# Editing a nanobody against fish cathepsin K

The target was cathepsin K, a papain-like cysteine protease, from a fish of the Percomorphaceae. The sequence used may be only one domain of the protein.

Target sequence: MPKQKQHCSYNAAAKTAECKGFEEIPEGNELALAAALSEVGPLSVAINAKGLQFQFYGQGIYYNPECNEDKLNHAMLLVGYGETPEGKKYWIVKNSHGVLWGQQGYIWIARDRENHCGIASDASYPLM

The binder was a nanobody (VHH) of 112 residues, which began as: EVQLVESGGGLVQAGGSLRLSCVASGIILENSVNAWYRQPPGNERDWVATIFPEGAFYADSVKGRFTVSRDNAKNTLYLQMNSLEPEDTATYYCWDFDSGIWGQGTLVTVSS

The predicted pose of the binder on its target:
């Protein structure tokens, strides 16, 4: 069934392998996002990352009441998800800011909190 | 130069074990996201396992049988494969997110 999607938008020759990453995850559906992660591995995701709370994130589960689902402006790599012993759910995402930002370059973003910061809005596969 | 080199593949009987290695040169694996993928003969490449500093994730088909690990001092990624089944027959590739580099693969054949 994914083979029916081998006809892709034209990209530069160096980007031809990314055509397989266009299989859609239902927009905003965090259950579908978790299922995709468990089926195909790490995913490229984008969030609304504007503001000082993201810039100076240090540790813990990131929740920013001022972010939204619509203005996705920062791409990252979704690698996993988890839940604290207290039942708080999060996505595990690698940022591009180096190891001194966040948790050694990673951020835990609130999961199942109404598509927080748009985490499930624009996911794609980081293929070849 | 930057490269990932897999090794440790071979022929093994069902129920056996193998440990694959992926040695990185020209890049540092510590704090990166690394993964193993496999390509069964005549099929598409499938995800196997991912490792990052705070944990690891596994495809359902290998969960409980395979363990991914990383030795930062040796700059080497490992895949311990236990209880191998004929369906695990594939060329196994390692991948590093920070560099975007794939290894060239190591063949694992599991006979019944």
């Amino acid at each position: 069934m994914p083979k029916q999607k081998q006809h892709c938008s034209y990209n530069a020759a160096a980007k031809t392998a990314e055509c397989k990453g266009f299989e859609e995850i239902p927009e905003g559906n965090e259950l579908a996002l978790a299922a995709a992660l468990s089926e195909v591995g790490p995913l490229s995701v984008a969030i609304n990352a504007k503001g000082l709370q993201f810039q100076f994130y240090g540790q813990g589960i990131y929740y920013n009441p001022e972010c939204n689902e619509d203005k996705l402006n920062h791409a990252m790599l979704l690698v996993g998800y988890g839940e604290t012993p207290e039942g708080k759910k999060y996505w595990i995402v690698k940022n591009s800011h180096g190891v001194l930002w966040g948790q050694q370059g990673y951020i835990w973003i609130a999961r199942d909190r109404e598509n927080h910061c748009g985490i499930a809005s624009d996911a794609s596969y980081p293929l070849m | 130069e930057v490269q990932l080199v897999e090794s440790g593949g071979g022929l093994v009987q069902a129920g056996g074990s193998l440990r694959l290695s992926c040695v990185a040169s020209g890049i540092i694996l510590e704090n990166s996201v690394n993964a193993w993928y496999r390509q069964p003969p005549g099929n598409e490449r499938d995800w196997v396992a991912t490792i990052f500093p705070e944990g690891a994730f596994y495809a359902d088909s290998v969960k409980g049988r395979f363990t991914v690990s990383r030795d930062n001092a040796k700059n080497t990624l490992y895949l311990q494969m236990n209880s191998l089944e004929p369906e695990d027959t594939a060329t196994y590739y390692c991948w590093d997110f920070d560099s975007g580099i794939w290894g060239q693969g190591t063949l694992v054949t599991v006979s019944s």

Residues are numbered sequentially along each chain, with no antibody scheme. All structures were generated by a model, and binding effects were predicted from those interfaces, never measured.

The site centered on target strands bearing Leu77, Val79, Ile92, Lys94 and Tyr106, which the nanobody's CDR loops covered. Nearby, framework Trp47 of the binder lay against the target's Ser38, Val40, Gly41 and Pro42. Each variant was made from, and compared with, the current lead, initially the starting design.

## Phe52Ala

The binder's Phe52, in CDR2, rested against target residues Val79, Ile92 and Tyr106. When it became alanine, computed binding went down. The variant could not be placed reliably on the target. With the surrounding loop unchanged, removing the ring probably left a hydrophobic patch uncovered.

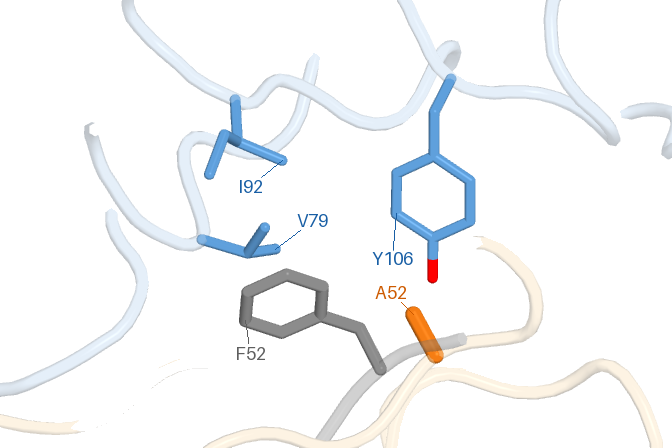
Phe52Ala near target Val79, Ile92 and Tyr106, with the old side chain gray, the new one orange and target residues blue. These views use one predicted model apiece and draw its polar contacts as dashes; some don't hold up in repeat predictions, and the text doesn't count them.

## Phe57Tyr and Phe97Ile

Phe57 in CDR2 lay over the target's Gly80 and Tyr81, while Phe97 in CDR3 met its Leu77 and Lys94. This pair of edits was predicted to diminish binding sharply, and no dependable binding geometry emerged. Tyrosine adds a hydroxyl that needs a partner, and isoleucine replaces a flat ring with a shorter, branched chain. Either could have been responsible.

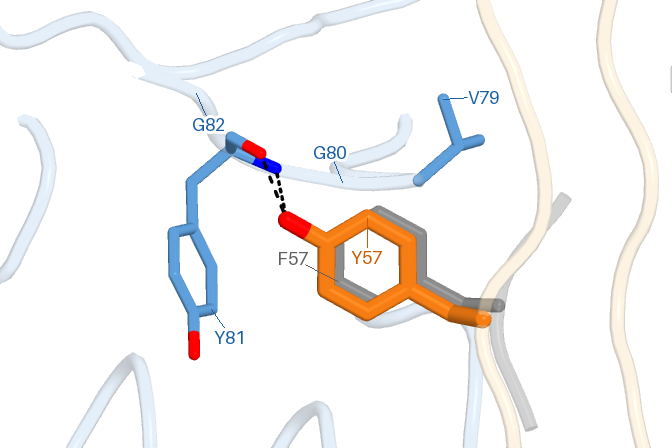
Phe57Tyr beside target Val79, Gly80, Tyr81 and Gly82.

## Ser32Gly and Thr50Met

Ser32 in CDR1 made a backbone hydrogen bond with target Tyr106, and Thr50 in CDR2 touched target Pro42. The modelled interaction got weaker, leaving the nanobody's position uncertain. Glycine may have loosened CDR1, or the longer methionine may have lacked room beside the proline.

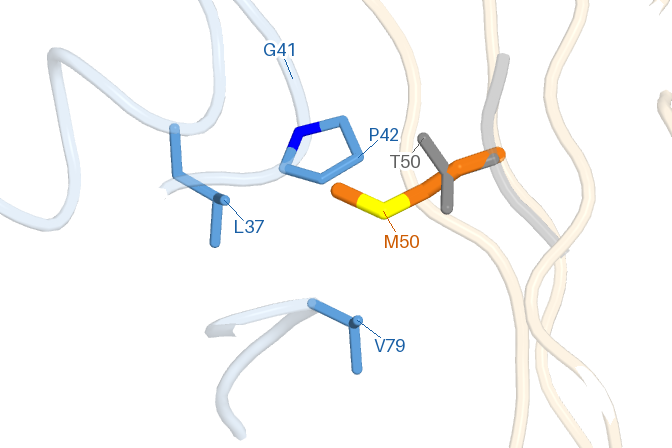
Thr50Met with target Leu37, Gly41, Pro42 and Val79.

## Ser32Asp and Asp98His

Alongside Ser32 and its backbone bond to target Tyr106, this variant changed Asp98 in CDR3, which formed a salt bridge with target Lys94. The edits were predicted to be tolerated, with binding about level, and the current lead stayed. Asp32 kept the hydrogen bond, as a main-chain contact can when the side chain changes. His98 found no lasting partner, so the salt bridge seemed dispensable, at least alongside Asp32.

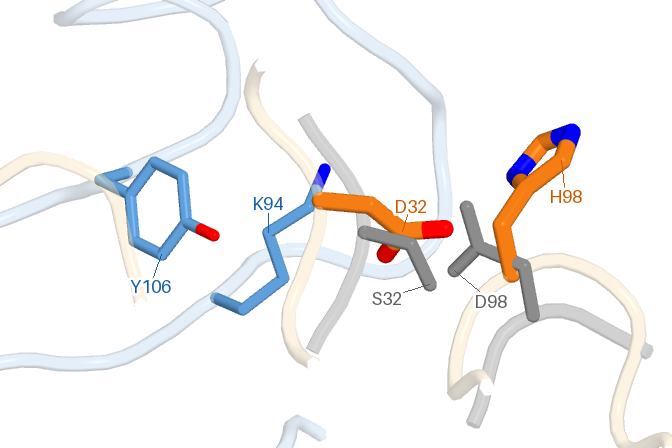
Ser32Asp and Asp98His near target Lys94 and Tyr106.

## Val33His and Asp98Asn

Val33 in CDR1 sat among the target's Leu77, Val79, Lys94 and Tyr106, and Asp98 paired with that same lysine. Computed binding fell steeply, and the complex had no well-defined arrangement. Since the previous variant had lost the salt bridge at little cost, the likelier cause was a larger, polar histidine in valine's mostly hydrophobic niche.

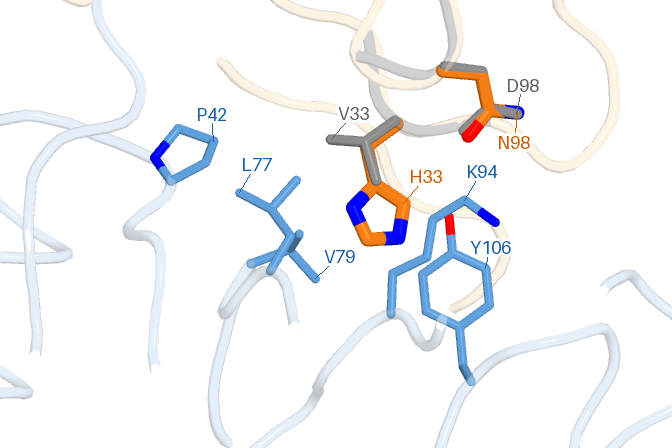
Val33His and Asp98Asn, overlaid on the earlier design's pose, with target Pro42, Leu77, Val79, Lys94 and Tyr106.

## Phe52Val and Pro53Gly

Both of these CDR2 residues contacted target Tyr106, with Phe52 also reaching Val79 and Ile92. The edits were expected to reduce affinity. No trustworthy placement was found, perhaps because the loop lost both the ring's surface and the proline's stiffness without gaining bulk elsewhere.

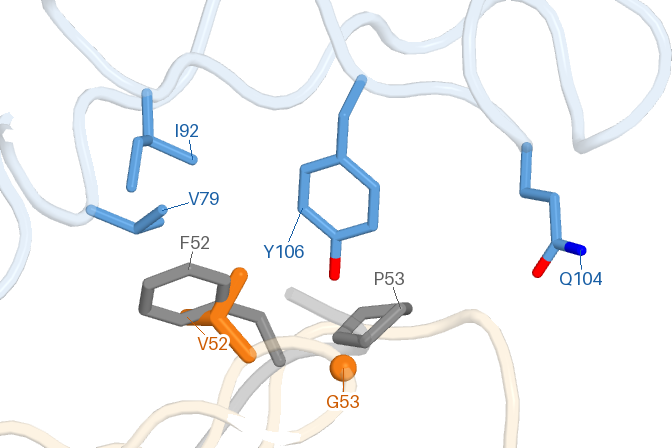
Phe52Val and Pro53Gly facing target Val79, Ile92, Gln104 and Tyr106.

## Thr50Tyr and Phe52Val

Thr50 adjoined the target's Pro42, and Phe52 covered its Val79, Ile92 and Tyr106. This combination was predicted to be damaging, and its docking was unresolved. A ring at position 50 apparently did not make up for the one removed at 52, and it may have crowded the proline.

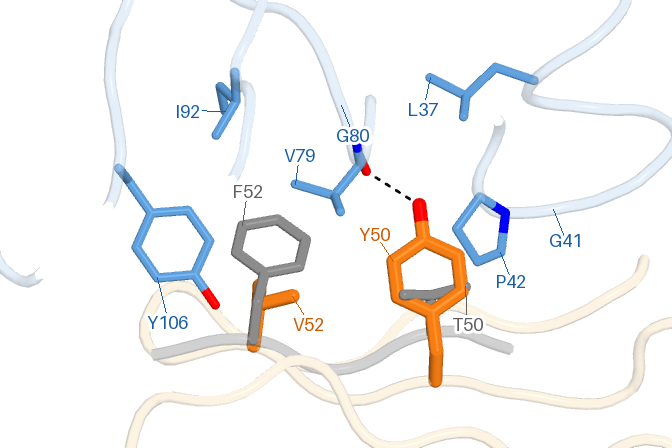
Thr50Tyr and Phe52Val among target Leu37, Pro42, Val79, Ile92 and Tyr106.

## Gly55Leu and Trp95Val

Gly55 in CDR2 had no consistent contact with the target, and Trp95 in CDR3 only grazed its Pro42 and Leu77. Computed binding went up greatly, and this variant became the current lead.

Leu55 brushed target Ile92, while Val95 settled against target Leu127. The binder's Phe97 now reached Pro42, Pro126 and Leu127 as well as Leu77, and framework Tyr37 gained a hydrogen bond to the backbone of target Val40. CDR1 gave up its contacts with target Tyr106. Removing the bulky tryptophan plausibly let the nanobody reseat, although the leucine's share cannot be separated out.

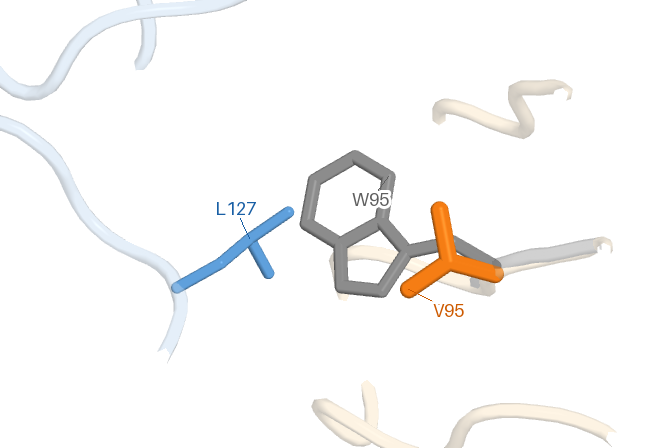
Trp95Val next to target Leu127, with the earlier binder overlaid on the variant's pose.

## Pro53Asn and Phe97Arg

In the current lead, Pro53 touched target Tyr106, and Phe97 nestled among target Pro42, Leu77, Pro126 and Leu127. The modelled interaction got much weaker, with no convincing bound position. Arginine's charge would be poorly accommodated in such nonpolar surroundings, and asparagine may also have been a poor partner for the tyrosine ring.

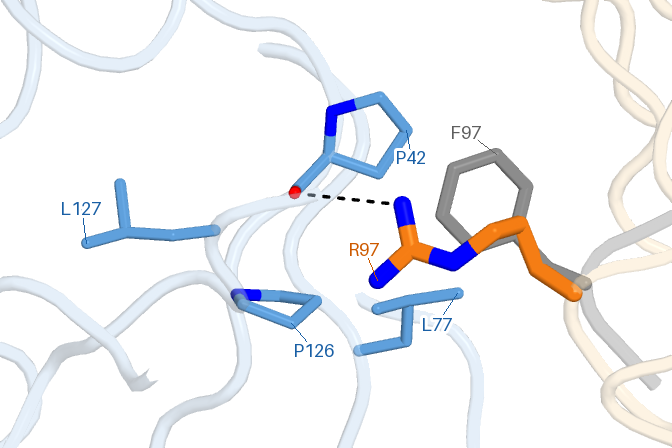
Phe97Arg amid target Pro42, Leu77, Pro126 and Leu127.

## Asn31Val and Val33Trp

Asn31 in CDR1 lay against target Val99, and Val33 against target Leu77, Val79 and Lys94. A large loss of affinity was predicted, and the nanobody could not be positioned with confidence. Tryptophan was probably too big for valine's niche, echoing the histidine variant, though Val31 may have contributed.

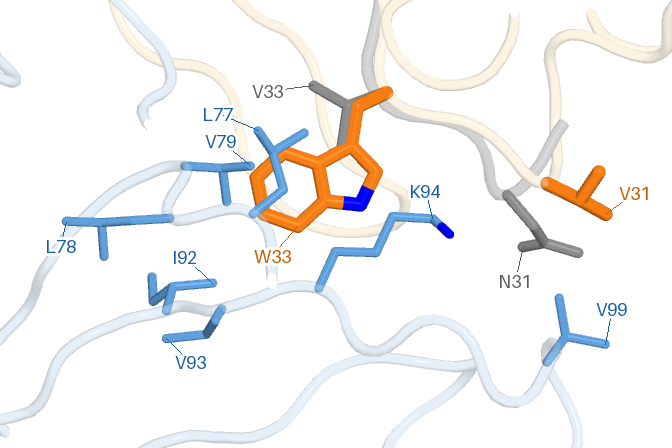
Asn31Val and Val33Trp, overlaid on the earlier design's pose, near target Leu77, Val79, Ile92, Lys94 and Val99.

## Pro53Leu and Phe97Leu

Pro53 leaned on the target's Tyr106, while Phe97 spanned its Pro42, Leu77, Pro126 and Leu127. Together the edits were predicted to be highly damaging. Leu53 kept Tyr106 and added target Gln104, and binder Trp47 picked up Pro42. However, Leu97 fell short of Pro126, and binder Tyr37 lost its bond to target Val40. This suggested that position 97 needed the ring's size and shape as well as its hydrophobicity.

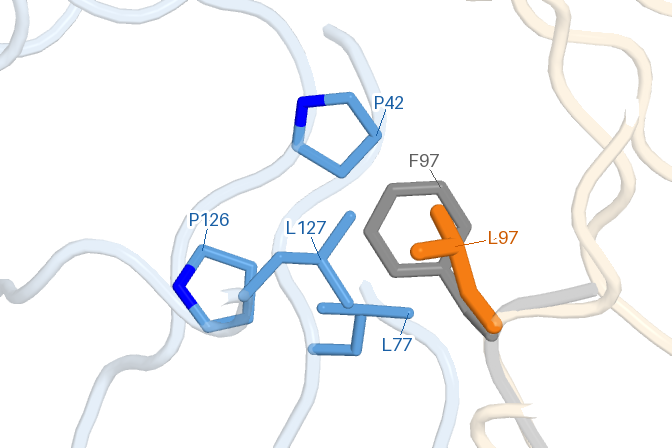
Phe97Leu with target Pro42, Leu77, Pro126 and Leu127.

## Phe52Lys and Phe57His

Phe52 now met target Lys94 and Tyr106, and Phe57 covered target Val79, Gly80 and Ile92. Computed binding dropped heavily, and no reliable complex was obtained. Lys52 would bring a positive charge near the target's lysine, while His57 would put a polar ring on a nonpolar surface. Both were plausible costs.

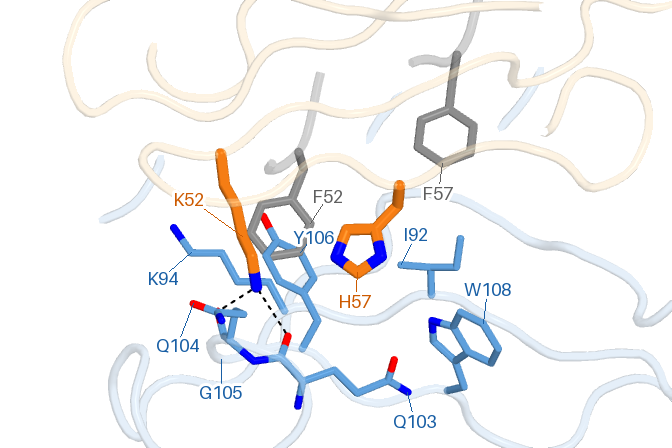
Phe52Lys and Phe57His near target Ile92, Lys94, Gln104, Tyr106 and Trp108.

## Leu55Glu and Phe97Leu

Leu55 made glancing contact with target Ile92, and Phe97 occupied the patch formed by target Pro42, Leu77, Pro126 and Leu127. These edits were expected to reduce affinity severely. The binding mode was unclear, but Leu97 had already accompanied a large predicted loss, and a carboxylate beside the isoleucine offered no obvious compensation.

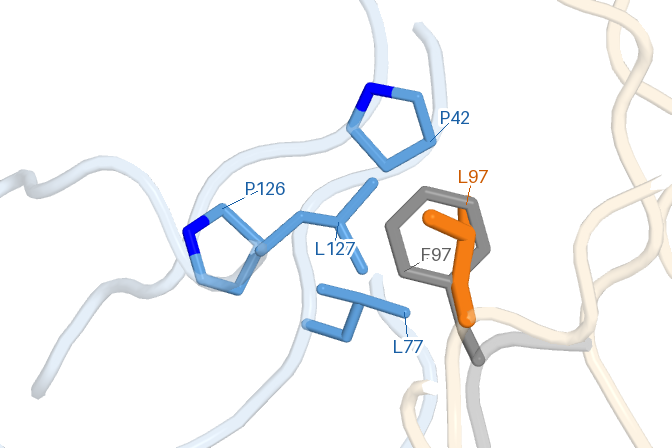
Phe97Leu, overlaid on the earlier design's pose, beside target Pro42, Leu77, Pro126 and Leu127.

## Asn31Leu and Phe57Ser

Asn31 contacted the target's Val99, and Phe57 lay across its Val79, Gly80 and Ile92. The modelled interaction weakened markedly, without a settled orientation. Small, polar serine could hardly cover what the ring had covered, which made it the stronger suspect, although Leu31 was never tested alone.

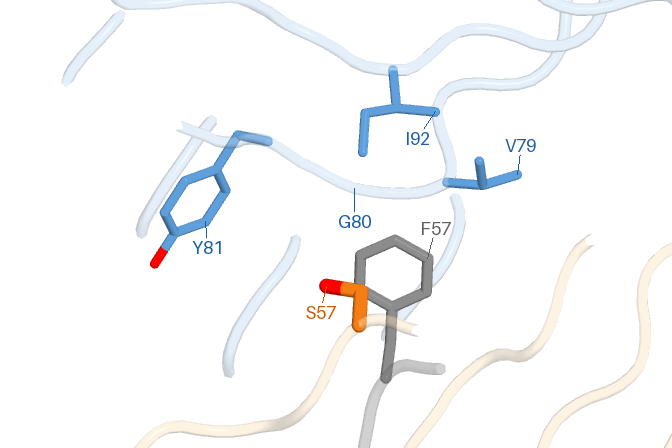
Phe57Ser over target Val79, Gly80, Tyr81 and Ile92.

## Asn31Phe

Here the only edit was to Asn31, the CDR1 residue next to target Val99. It was predicted to boost binding, and the variant became the current lead.

Phe31 kept the Val99 contact and restored a backbone hydrogen bond to target Tyr106, which binder Val33 also touched again. Farther away, binder Glu44 bonded to the backbone of target Lys20. The ring probably offered the valine a better nonpolar surface than asparagine had, helping to seat CDR1.

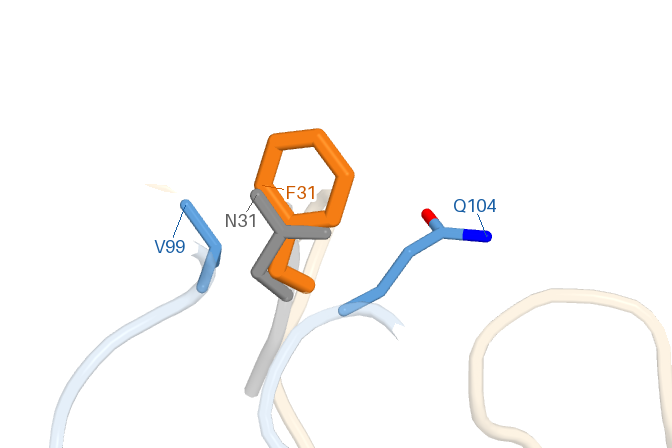
Asn31Phe near target Val99 and Gln104.

## Phe52Ala and Pro53Leu

In the current lead, Phe52 contacted target Val79, Ile92 and Tyr106, and Pro53 shared that tyrosine. The pair was expected to enhance affinity and was carried forward as the current lead.

Ala52 retained only Tyr106, while Leu53 touched both Tyr106 and Gln104. The binder's Leu55 and Phe57 closed onto target Ile92 and Val79, respectively. Binder Val33 lost Tyr106, and Glu44 left target Lys20. Phe52Ala alone had lowered computed binding in the starting design, but now neighboring side chains, including the leucines at 53 and 55, could apparently take over the ring's role. An edit's effect can depend on what surrounds it.

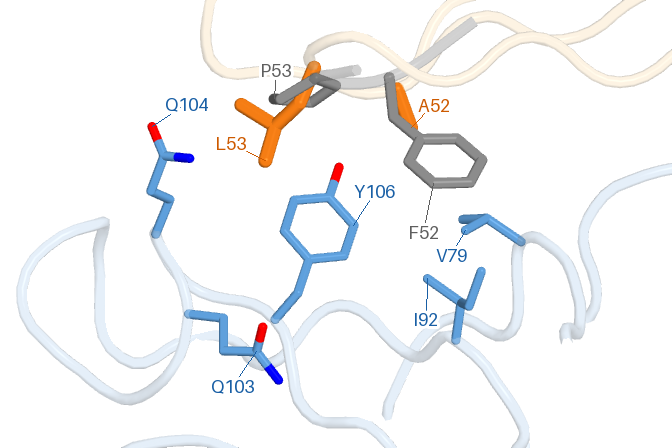
Phe52Ala and Pro53Leu with target Val79, Ile92, Gln103, Gln104 and Tyr106.

## Leu55Gly and Val95Trp

These edits restored the starting residues where Leu55 met target Ile92 and Val95 met target Leu127. Computed binding went down a long way.

Gly55 made no stable contact. Trp95 lay against target Pro42, Leu77 and Pro126, while binder Phe97 lost Pro42 and binder Tyr37 lost both Val40 and Leu127. New contacts from the binder's Val33, Arg45 and Trp47 did not compensate. Tryptophan seemed to compete with Phe97 for the same surface, though uncovering Ile92 may also have mattered.

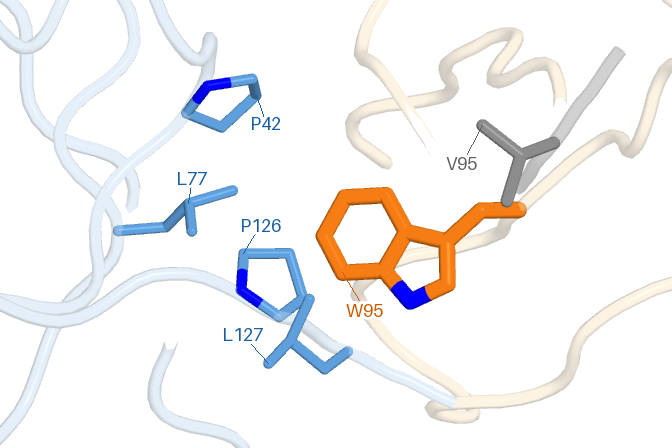
Val95Trp among target Pro42, Leu77, Pro126 and Leu127.

## Leu53Ile and Phe97Leu

Leu53 rested on target Gln104 and Tyr106, and Phe97 on target Pro42, Leu77, Pro126 and Leu127. The variant was predicted to diminish binding substantially. Ile53 preserved leucine's contacts, but Leu97 again missed Pro126, and binder Tyr37 again lost its bond to target Val40 as Trp47 gained Pro42. The repeated pattern pointed toward position 97.

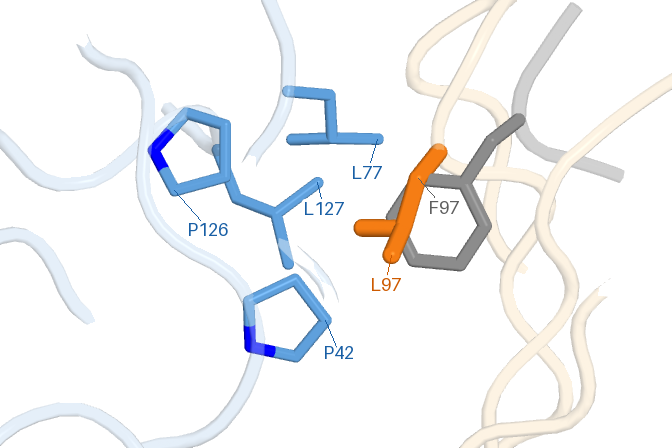
Phe97Leu against target Pro42, Leu77, Pro126 and Leu127.

## What this target wants from a binder

The best design overall carried Asn31Phe, Phe52Ala, Pro53Leu, Gly55Leu and Trp95Val. Its interface was modelled with confidence, and its predicted binding was far stronger than the starting design's.

Final sequence: EVQLVESGGGLVQAGGSLRLSCVASGIILEFSVNAWYRQPPGNERDWVATIALELAFYADSVKGRFTVSRDNAKNTLYLQMNSLEPEDTATYYCVDFDSGIWGQGTLVTVSS

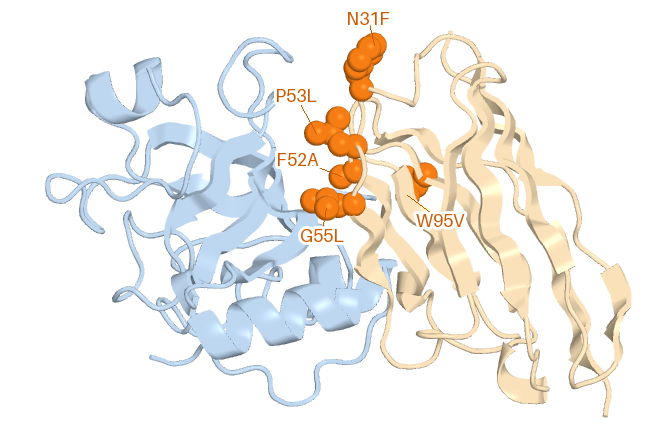
The whole final complex, with the target pale blue, the binder pale orange and side chains that differ from the start shown as orange spheres.

The predictions favored a largely hydrophobic binder face with carefully matched side-chain sizes. In CDR3, they favored Phe97 over the target's Pro42, Leu77, Pro126 and Leu127, with a compact Val95 beside it. That arrangement went with a hydrogen bond from framework Tyr37 to the backbone of target Val40. Asp98 kept its salt bridge to target Lys94, although it appeared less essential.

In CDR2, the preferred pattern was Leu53 against target Gln104 and Tyr106, Leu55 against Ile92, and Phe57 across Val79, Gly80 and Ile92. Alanine suited position 52 only in the design with both leucines. In CDR1, the predictions favored Phe31 at target Val99 and a small Val33 among target Leu77, Val79 and Lys94.

The changes to avoid were replacing Phe97, even with leucine, adding polarity at 57, enlarging 33 or 50, putting a charge at 52 or 55, and pairing Gly55 with Trp95. Most of these warnings came from paired edits, so they remained inferences from computed binding.